The target is a CpXC domain-containing protein.

Target sequence: MIPFENTWPYERIGQDVYVTSCPFCHAANVLLPLKLKDLSELREGVKKLLVFPCCRNKETLVDADQDYLLAGRPLRRYGKE

Starting antibody Fv, numbered sequentially along each chain: VH: QVQLQESGPGLVKPSETLSLTCTVSGFSVSKSAWHWVRQAPGKGLEWLGVILSDGDTNYNTPFTSRLTISVDTSKNQFSLKLSSVTAADTAVYYCARNGDSVILHWGQGTLVTVSS VL: EIVLTQSPDFQSVTPKEKVTITCRASQSIIIFLHWYQQKPDQSPKLLIKHASTLLSGIPSRFSGSGSGTDFTLTINSLEAEDAATYYCQQDYTGLITFGQGTKLEIK

Folding the sequences together gives this model.
């Protein structure tokens, strides 16, 4: 099972893929450079490099489900203030 | 209001290192990503690279071996060093802030001429 | 590397006319295409982000359209102050690229 700390929630509105908060810089409502086809390919095991336009941080995505993007490393940090 | 100002020598000799500093006011250099873009006289815009708020960098492919971008948080500045310059590196150099998911705020630009 | 090809390279235009500038990407960039205006001896100025979103303070005569690979910047009634060079730029990937530019002059 995929570790929860490697997941990040996303939203879909029409053809657009958003995160309500960036995991790196916490910017709100960030439009992601992902096509709906990219989500389907992730589910089939194709890895995708995602660059967050708000902060230019990059992350390799390895999977996605209906609610979460999955990264190859933790996106969440425990013990944060 | 965010303002950016490039500074550095306007003349650099071939084979030497081009060094520029961008002084940022109205925003903390540690809270954003920062770009360098250049433009050779009469030519188009060329993206050089970006430094992220955590100090990580991403450079345009032709420059990966020659380019260093760095931050000095105590002076609220970020800098560019481009080694082994030739006449092809003569350009106006712009620093810029990544804001609202785009390259948003630009400096005025500074011309650097590479000549013997 | 994503190549952006603008057309035309140069256009001489009469005031009040409609001007259309195109930008074609070498692969799909969705709507991650932005338009800049640059006047002589000035920094680039962002006009439109994400293909069609006009920046605050930019005249409504400017508009953008397109998605995928084909994008258009339109100036509906050209003013003399619009004489400039226009660039498209993509940030769909981590390697940002610009188009080669389109220069508009007034007849």
């Amino acid at each position: 099972m995929i570790p929860f700390e490697n997941t990040w929630p996303y939203e879909r509105i029409g053809q657009d893929v958003y995160v309500t908060s960036c995991p790196f810089c916490h910017a709100a409502n960030v439009l992601l450079p992902l096509k709906l086809k990219d989500l389907s390919e992730l589910r089939e095991g194709v890895k995708k490099l995602l660059v967050f336009p708000c902060c230019r941080n990059k992350e390799t995505l390895v999977d996605a489900d209906q609610d979460y993007l999955l990264a190859g490393r933790p996106l969440r940090r425990y013990g944060k203030e | 209001q965010v303002q950016l100002q490039e500074s550095g020598p306007g003349l650099v000799k071939p084979s030497e290192t081009l060094s520029l500093t961008c002084t940022v006011s109205g925003f903390s250099v540690s809270k954003s990503a920062w770009h360098w873009v250049r433009q050779a006289p009469g030519k188009g815009l060329e993206w050089l690279g970006v430094i992220l708020s955590d100090g990580d960098t991403n450079y345009n492919t032709p420059f990966t071996s020659r380019l260093t971008i760095s931050v000095d948080t105590s002076k609220n500045q970020f800098s560019l060093k481009l080694s082994s310059v030739t006449a092809a590196d003569t350009a106006v150099y712009y620093c810029a802030r990544n804001g609202d998911s785009v390259i948003l705020h630009w400096g005025q630009g500074t011309l650097v001429t590479v000549s013997s | 590397e994503i190549v952006l090809t603008q057309s035309p390279d140069f256009q001489s235009v009469t005031p009040k006319e409609k001007v259309t500038i195109t930008c074609r990407a070498s692969q799909s960039i969705i709507i991650f295409l932005h338009w800049y205006q640059q006047k002589p001896d000035q920094s680039p100025k962002l006009l439109i982000k994400h293909a069609s979103t006009l920046l605050s303070g930019i005249p409504s005569r400017f508009s953008g359209s397109g998605s995928g690979t084909d994008f258009t910047l339109t100036i509906n009634s050209l003013e003399a102050e619009d004489a400039a060079t226009y660039y498209c730029q993509q940030d769909y990937t981590g390697l940002i690229t610009f188009g080669q530019g389109t220069k508009l002059e007034i007849k």

Every structure and outcome here is computed by a predictive model, not measured in an assay.

## Mutant 1

Light-chain F32, in CDR-L1, rests against target L31, L32 and P33. What does F32V do?

Result: The predicted effect is strongly negative, and the starting design remains the incumbent, the best so far. The mutant cannot be placed reliably on the target. Valine is probably too small to cover this hydrophobic patch.

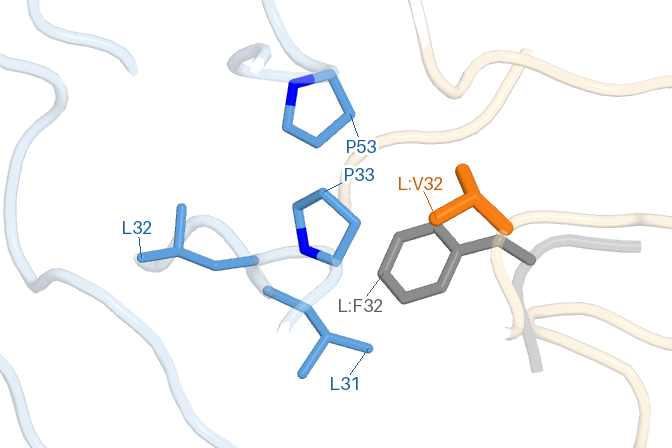
Light-chain F32V, with the old side chain gray, the new one orange, and target L31, L32, P33 and P53 blue. Dashes in these pictures mark polar contacts in a single prediction; the text follows the consensus of the predictions, so the two can differ.

## Mutant 2

Heavy-chain N58, in CDR-H2, only grazes target K58. How does N58D fare?

Result: The calculation favors it, and this mutant becomes the incumbent. Aspartate lies against target K58 and forms a salt bridge with it. That charge pair apparently outweighs two losses at target R56: contact with heavy-chain H35 and a salt bridge with light-chain D91.

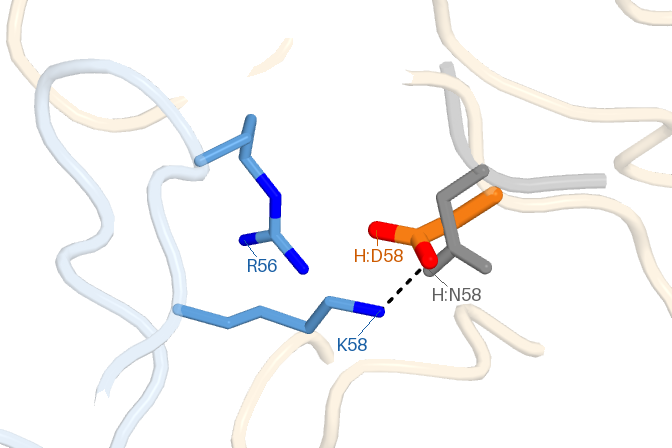
Heavy-chain N58D beside target R56 and K58.

## Mutant 3

Light-chain D91, in CDR-L3, now has little contact with target R56. What follows from D91A?

Result: The mutant is predicted to bind far more weakly. Alanine's contact is just as marginal, so the contacts do not explain the drop. A negative charge near the arginine may matter even without a salt bridge.

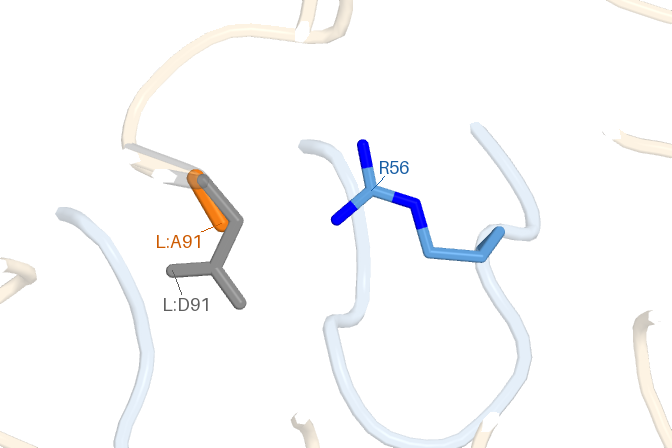
Light-chain D91A with target R56.

## Mutant 4

Light-chain I31, in CDR-L1, leans on target L31. How does the shorter side chain of I31V compare?

Result: The swap is expected to help and joins heavy-chain N58D in the incumbent. Valine hardly reaches target L31, and no new contact accounts for the gain.

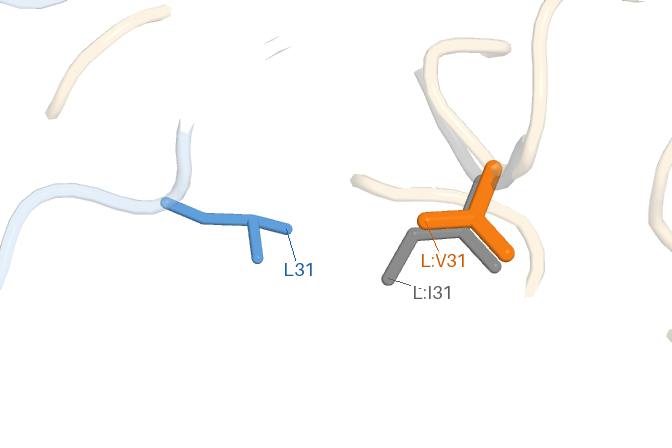
Light-chain I31V next to target L31.

## Mutant 5

Heavy-chain D58 sits against target K58, forming a salt bridge. What happens with D58S?

Result: The predicted effect is negative, so aspartate stays. Serine makes a hydrogen bond to the lysine, but a neutral hydroxyl is probably a poorer partner than a carboxylate.

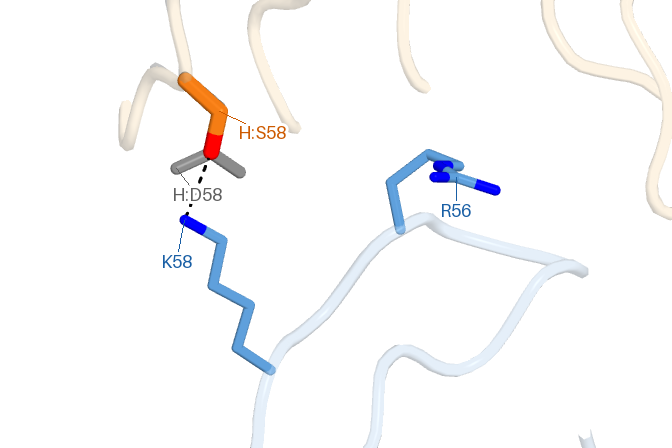
Heavy-chain D58S near target R56 and K58.

## Mutant 6

Heavy-chain N98, in CDR-H3, hydrogen-bonds to the target backbone at P53 and C54 and contacts target R56. What is the effect of N98I?

Result: It is heavily disfavored by the calculation, which finds no dependable binding arrangement. Isoleucine's side chain cannot form hydrogen bonds, so it likely leaves those backbone groups without a partner.

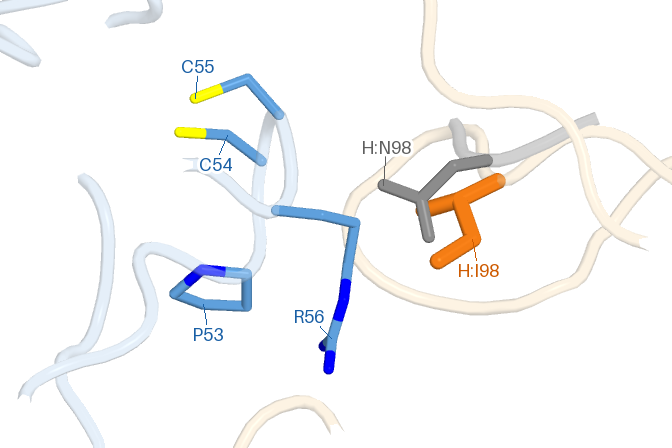
Heavy-chain N98I laid onto the incumbent's pose, with target P53, C54, C55 and R56.

## Mutant 7

The ring of light-chain F32 spans target L31, L32 and P33. How does F32M change things?

Result: Weaker binding is predicted. Methionine touches target L31, P33 and P53 but misses L32, and light-chain T93 loses its backbone hydrogen bond to target R56. A flexible chain seems to fit this surface less well than a flat ring.

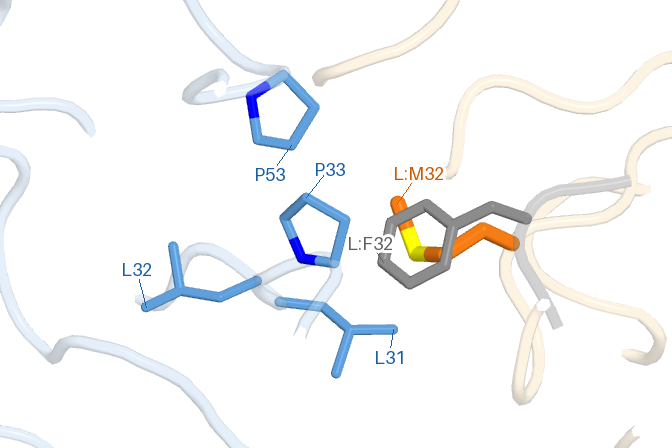
Light-chain F32M among target L31, L32, P33 and P53.

## Mutant 8

Light-chain F32 still covers target L31, L32 and P33. What does F32V do now that heavy-chain N58D and light-chain I31V are present?

Result: The swap is again expected to hurt badly. Valine reaches only target P33, and the surrounding contacts shift. Light-chain D91 regains its salt bridge to target R56, the backbone hydrogen bond to that arginine passes from light-chain T93 to G94, and light-chain Y92 meets target K35. Packing is lost between heavy-chain D58 and target K58, and between light-chain I30 and target L34. The added contacts apparently cannot replace the ring.

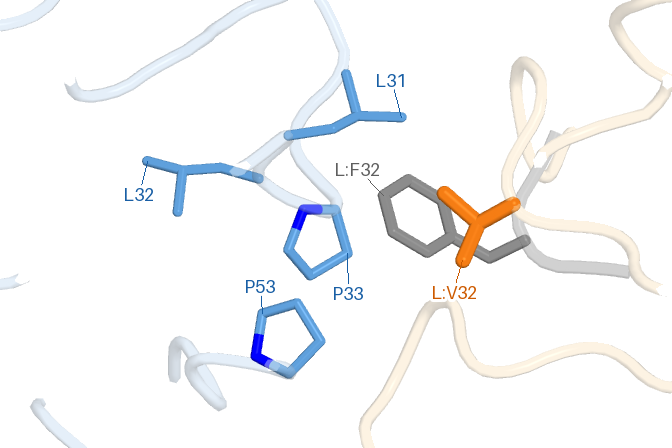
Light-chain F32V with target L31, L32, P33 and P53.

## Mutant 9

Heavy-chain D58 both nestles against target K58 and pairs with its charge. How does the longer acid of D58E fare?

Result: The calculation disfavors it. Glutamate keeps the salt bridge but loses the close packing, which suggests that length matters here as well as charge.

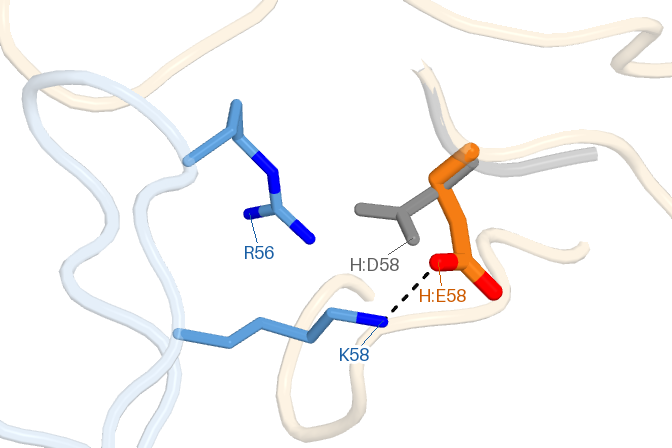
Heavy-chain D58E alongside target R56 and K58.

## Mutant 10

Light-chain T93, in CDR-L3, hydrogen-bonds to target R56 through its own backbone. What comes of T93F?

Result: The predicted effect is about neutral, and the incumbent stands. Phenylalanine merely brushes target V51 and R56. Light-chain G94 takes over the backbone bond and light-chain Y92 gains contact with target K35, which may offset the loss.

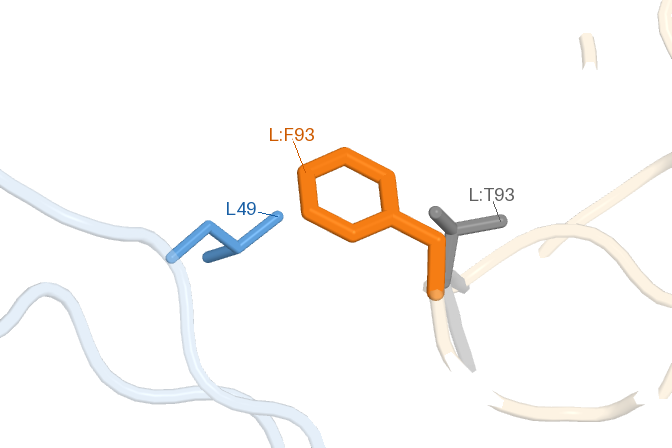
Light-chain T93F shown with target L49.

## Mutant 11

Heavy-chain S101, in CDR-H3, lies against target P53. What does S101N do?

Result: This mutant is predicted to bind more weakly. Asparagine contacts target P53 and C54 and hydrogen-bonds to the latter's backbone, while light-chain D91 recovers its salt bridge to target R56. However, light-chain H50 loses contact with target L31. That loss, or the cost of burying a larger polar group, may outweigh the additions.

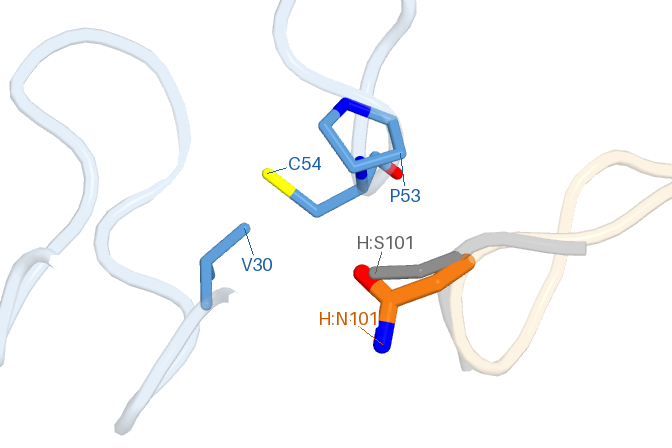
Heavy-chain S101N near target V30, P53 and C54.

## Mutant 12

Light-chain Y92, in CDR-L3, rests on target P33. How does Y92I compare?

Result: The calculation is roughly indifferent, so tyrosine stays. Isoleucine keeps the proline contact, although heavy-chain D58 loses its packing against target K58. A nonpolar surface seems sufficient here, with or without a ring.

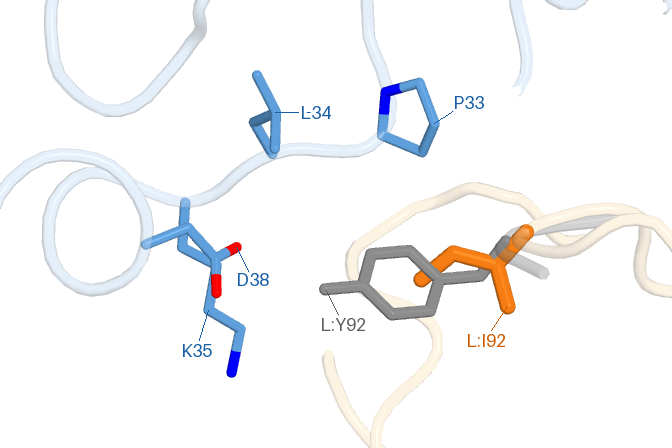
Light-chain Y92I with target P33, L34, K35 and D38.

## Mutant 13

Light-chain D91 is only just in contact with target R56. What happens when D91R reverses its charge?

Result: A large negative effect is predicted, and no trustworthy model of the complex emerges. The new arginine probably repels target R56, crowds it, or both.

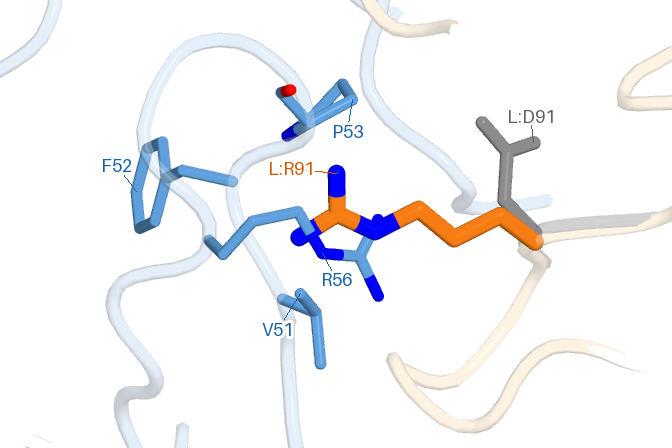
Light-chain D91R laid onto the incumbent's pose, with target V51, F52, P53 and R56.

## Mutant 14

Light-chain G94, in CDR-L3, skims target V51 and R56. What is the effect of G94A?

Result: The mutant is predicted to bind more tightly and becomes the incumbent. Alanine settles against target K58. Its methyl group likely adds useful packing and may also steady the loop.

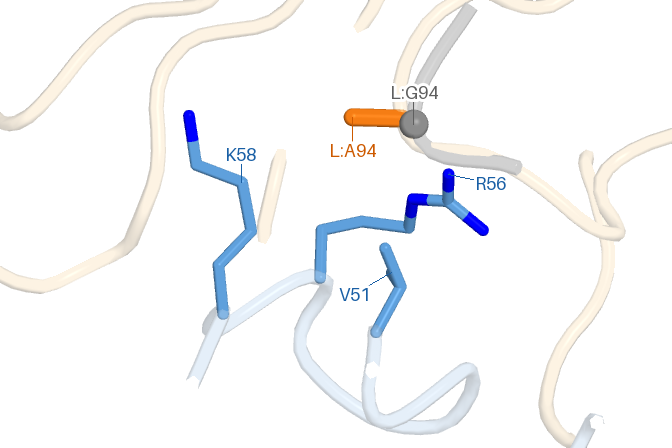
Light-chain G94A beside target V51, R56 and K58.

## Mutant 15

The backbone of light-chain T93 still hydrogen-bonds to target R56. How does T93Q fare?

Result: Little change is expected, and threonine is kept. Glutamine preserves the bond, though light-chain A94 loses its packing against target K58. The position probably tolerates swaps because its contact does not use the side chain.

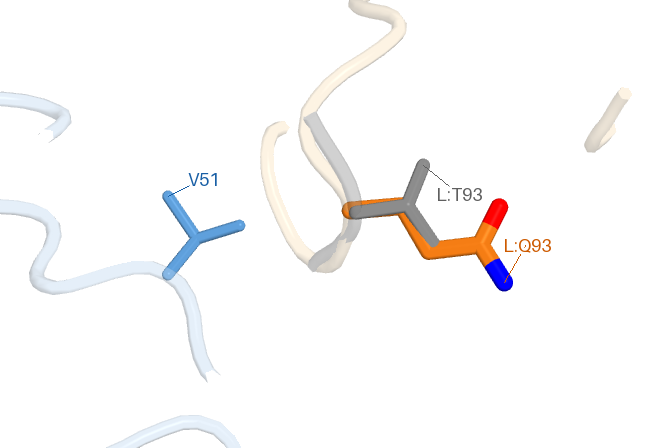
Light-chain T93Q shown with target V51.

## Mutant 16

In the incumbent, light-chain D91 hydrogen-bonds to target R56 through its own backbone. What follows from D91Q?

Result: The swap is strongly disfavored by the calculation. Glutamine makes only glancing contact with target P53 and R56. Light-chain I30 also loses its packing against target P33, as does light-chain A94 against target K58. Together with alanine and arginine, this suggests a need for aspartate's charge, its shape, or both.

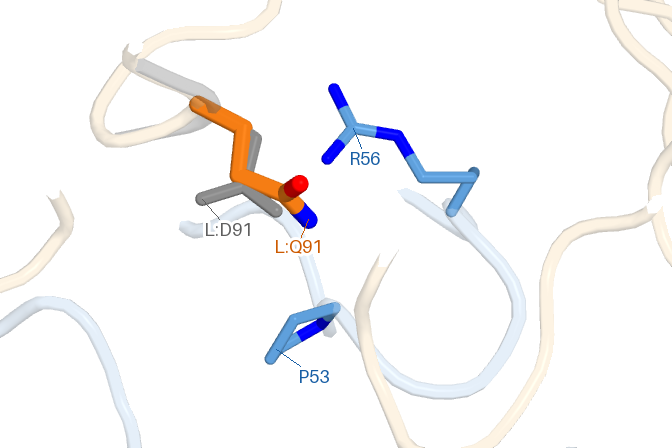
Light-chain D91Q near target P53 and R56.

## What the target wants

The best design overall carries heavy-chain N58D and light-chain I31V+G94A. It is predicted to bind far more tightly than the start, and its interface is modelled with confidence.

Its sequence: VH: QVQLQESGPGLVKPSETLSLTCTVSGFSVSKSAWHWVRQAPGKGLEWLGVILSDGDTDYNTPFTSRLTISVDTSKNQFSLKLSSVTAADTAVYYCARNGDSVILHWGQGTLVTVSS VL: EIVLTQSPDFQSVTPKEKVTITCRASQSIIVFLHWYQQKPDQSPKLLIKHASTLLSGIPSRFSGSGSGTDFTLTINSLEAEDAATYYCQQDYTALITFGQGTKLEIK

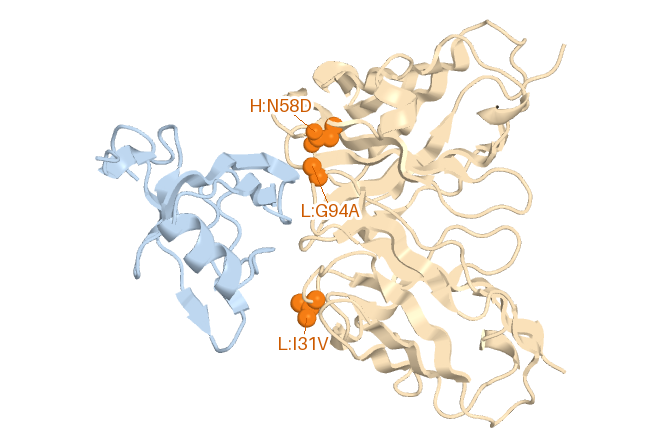
The whole final complex, target pale blue and binder pale orange, with the side chains that differ from the start as orange spheres.

The predictions favor a broad aromatic side chain at light-chain 32, covering the target's L31, L32 and P33 loop. They also favor asparagine at heavy-chain 98, bonding to the target backbone at P53 and C54. The target's two basic strand residues are each best served by an aspartate: light-chain 91 near R56, and heavy-chain 58 against K58. Alanine at light-chain 94 adds packing against that lysine, and valine is preferred to isoleucine at light-chain 31.

Light-chain 92 and 93 accept the swaps tried with little predicted change. The calculations argue against replacing the light-chain F32 ring with valine or methionine, putting isoleucine at heavy-chain 98, or enlarging heavy-chain S101 to asparagine. They also disfavor removing either aspartate's charge, lengthening the one at heavy-chain 58, or placing a positive charge at light-chain 91.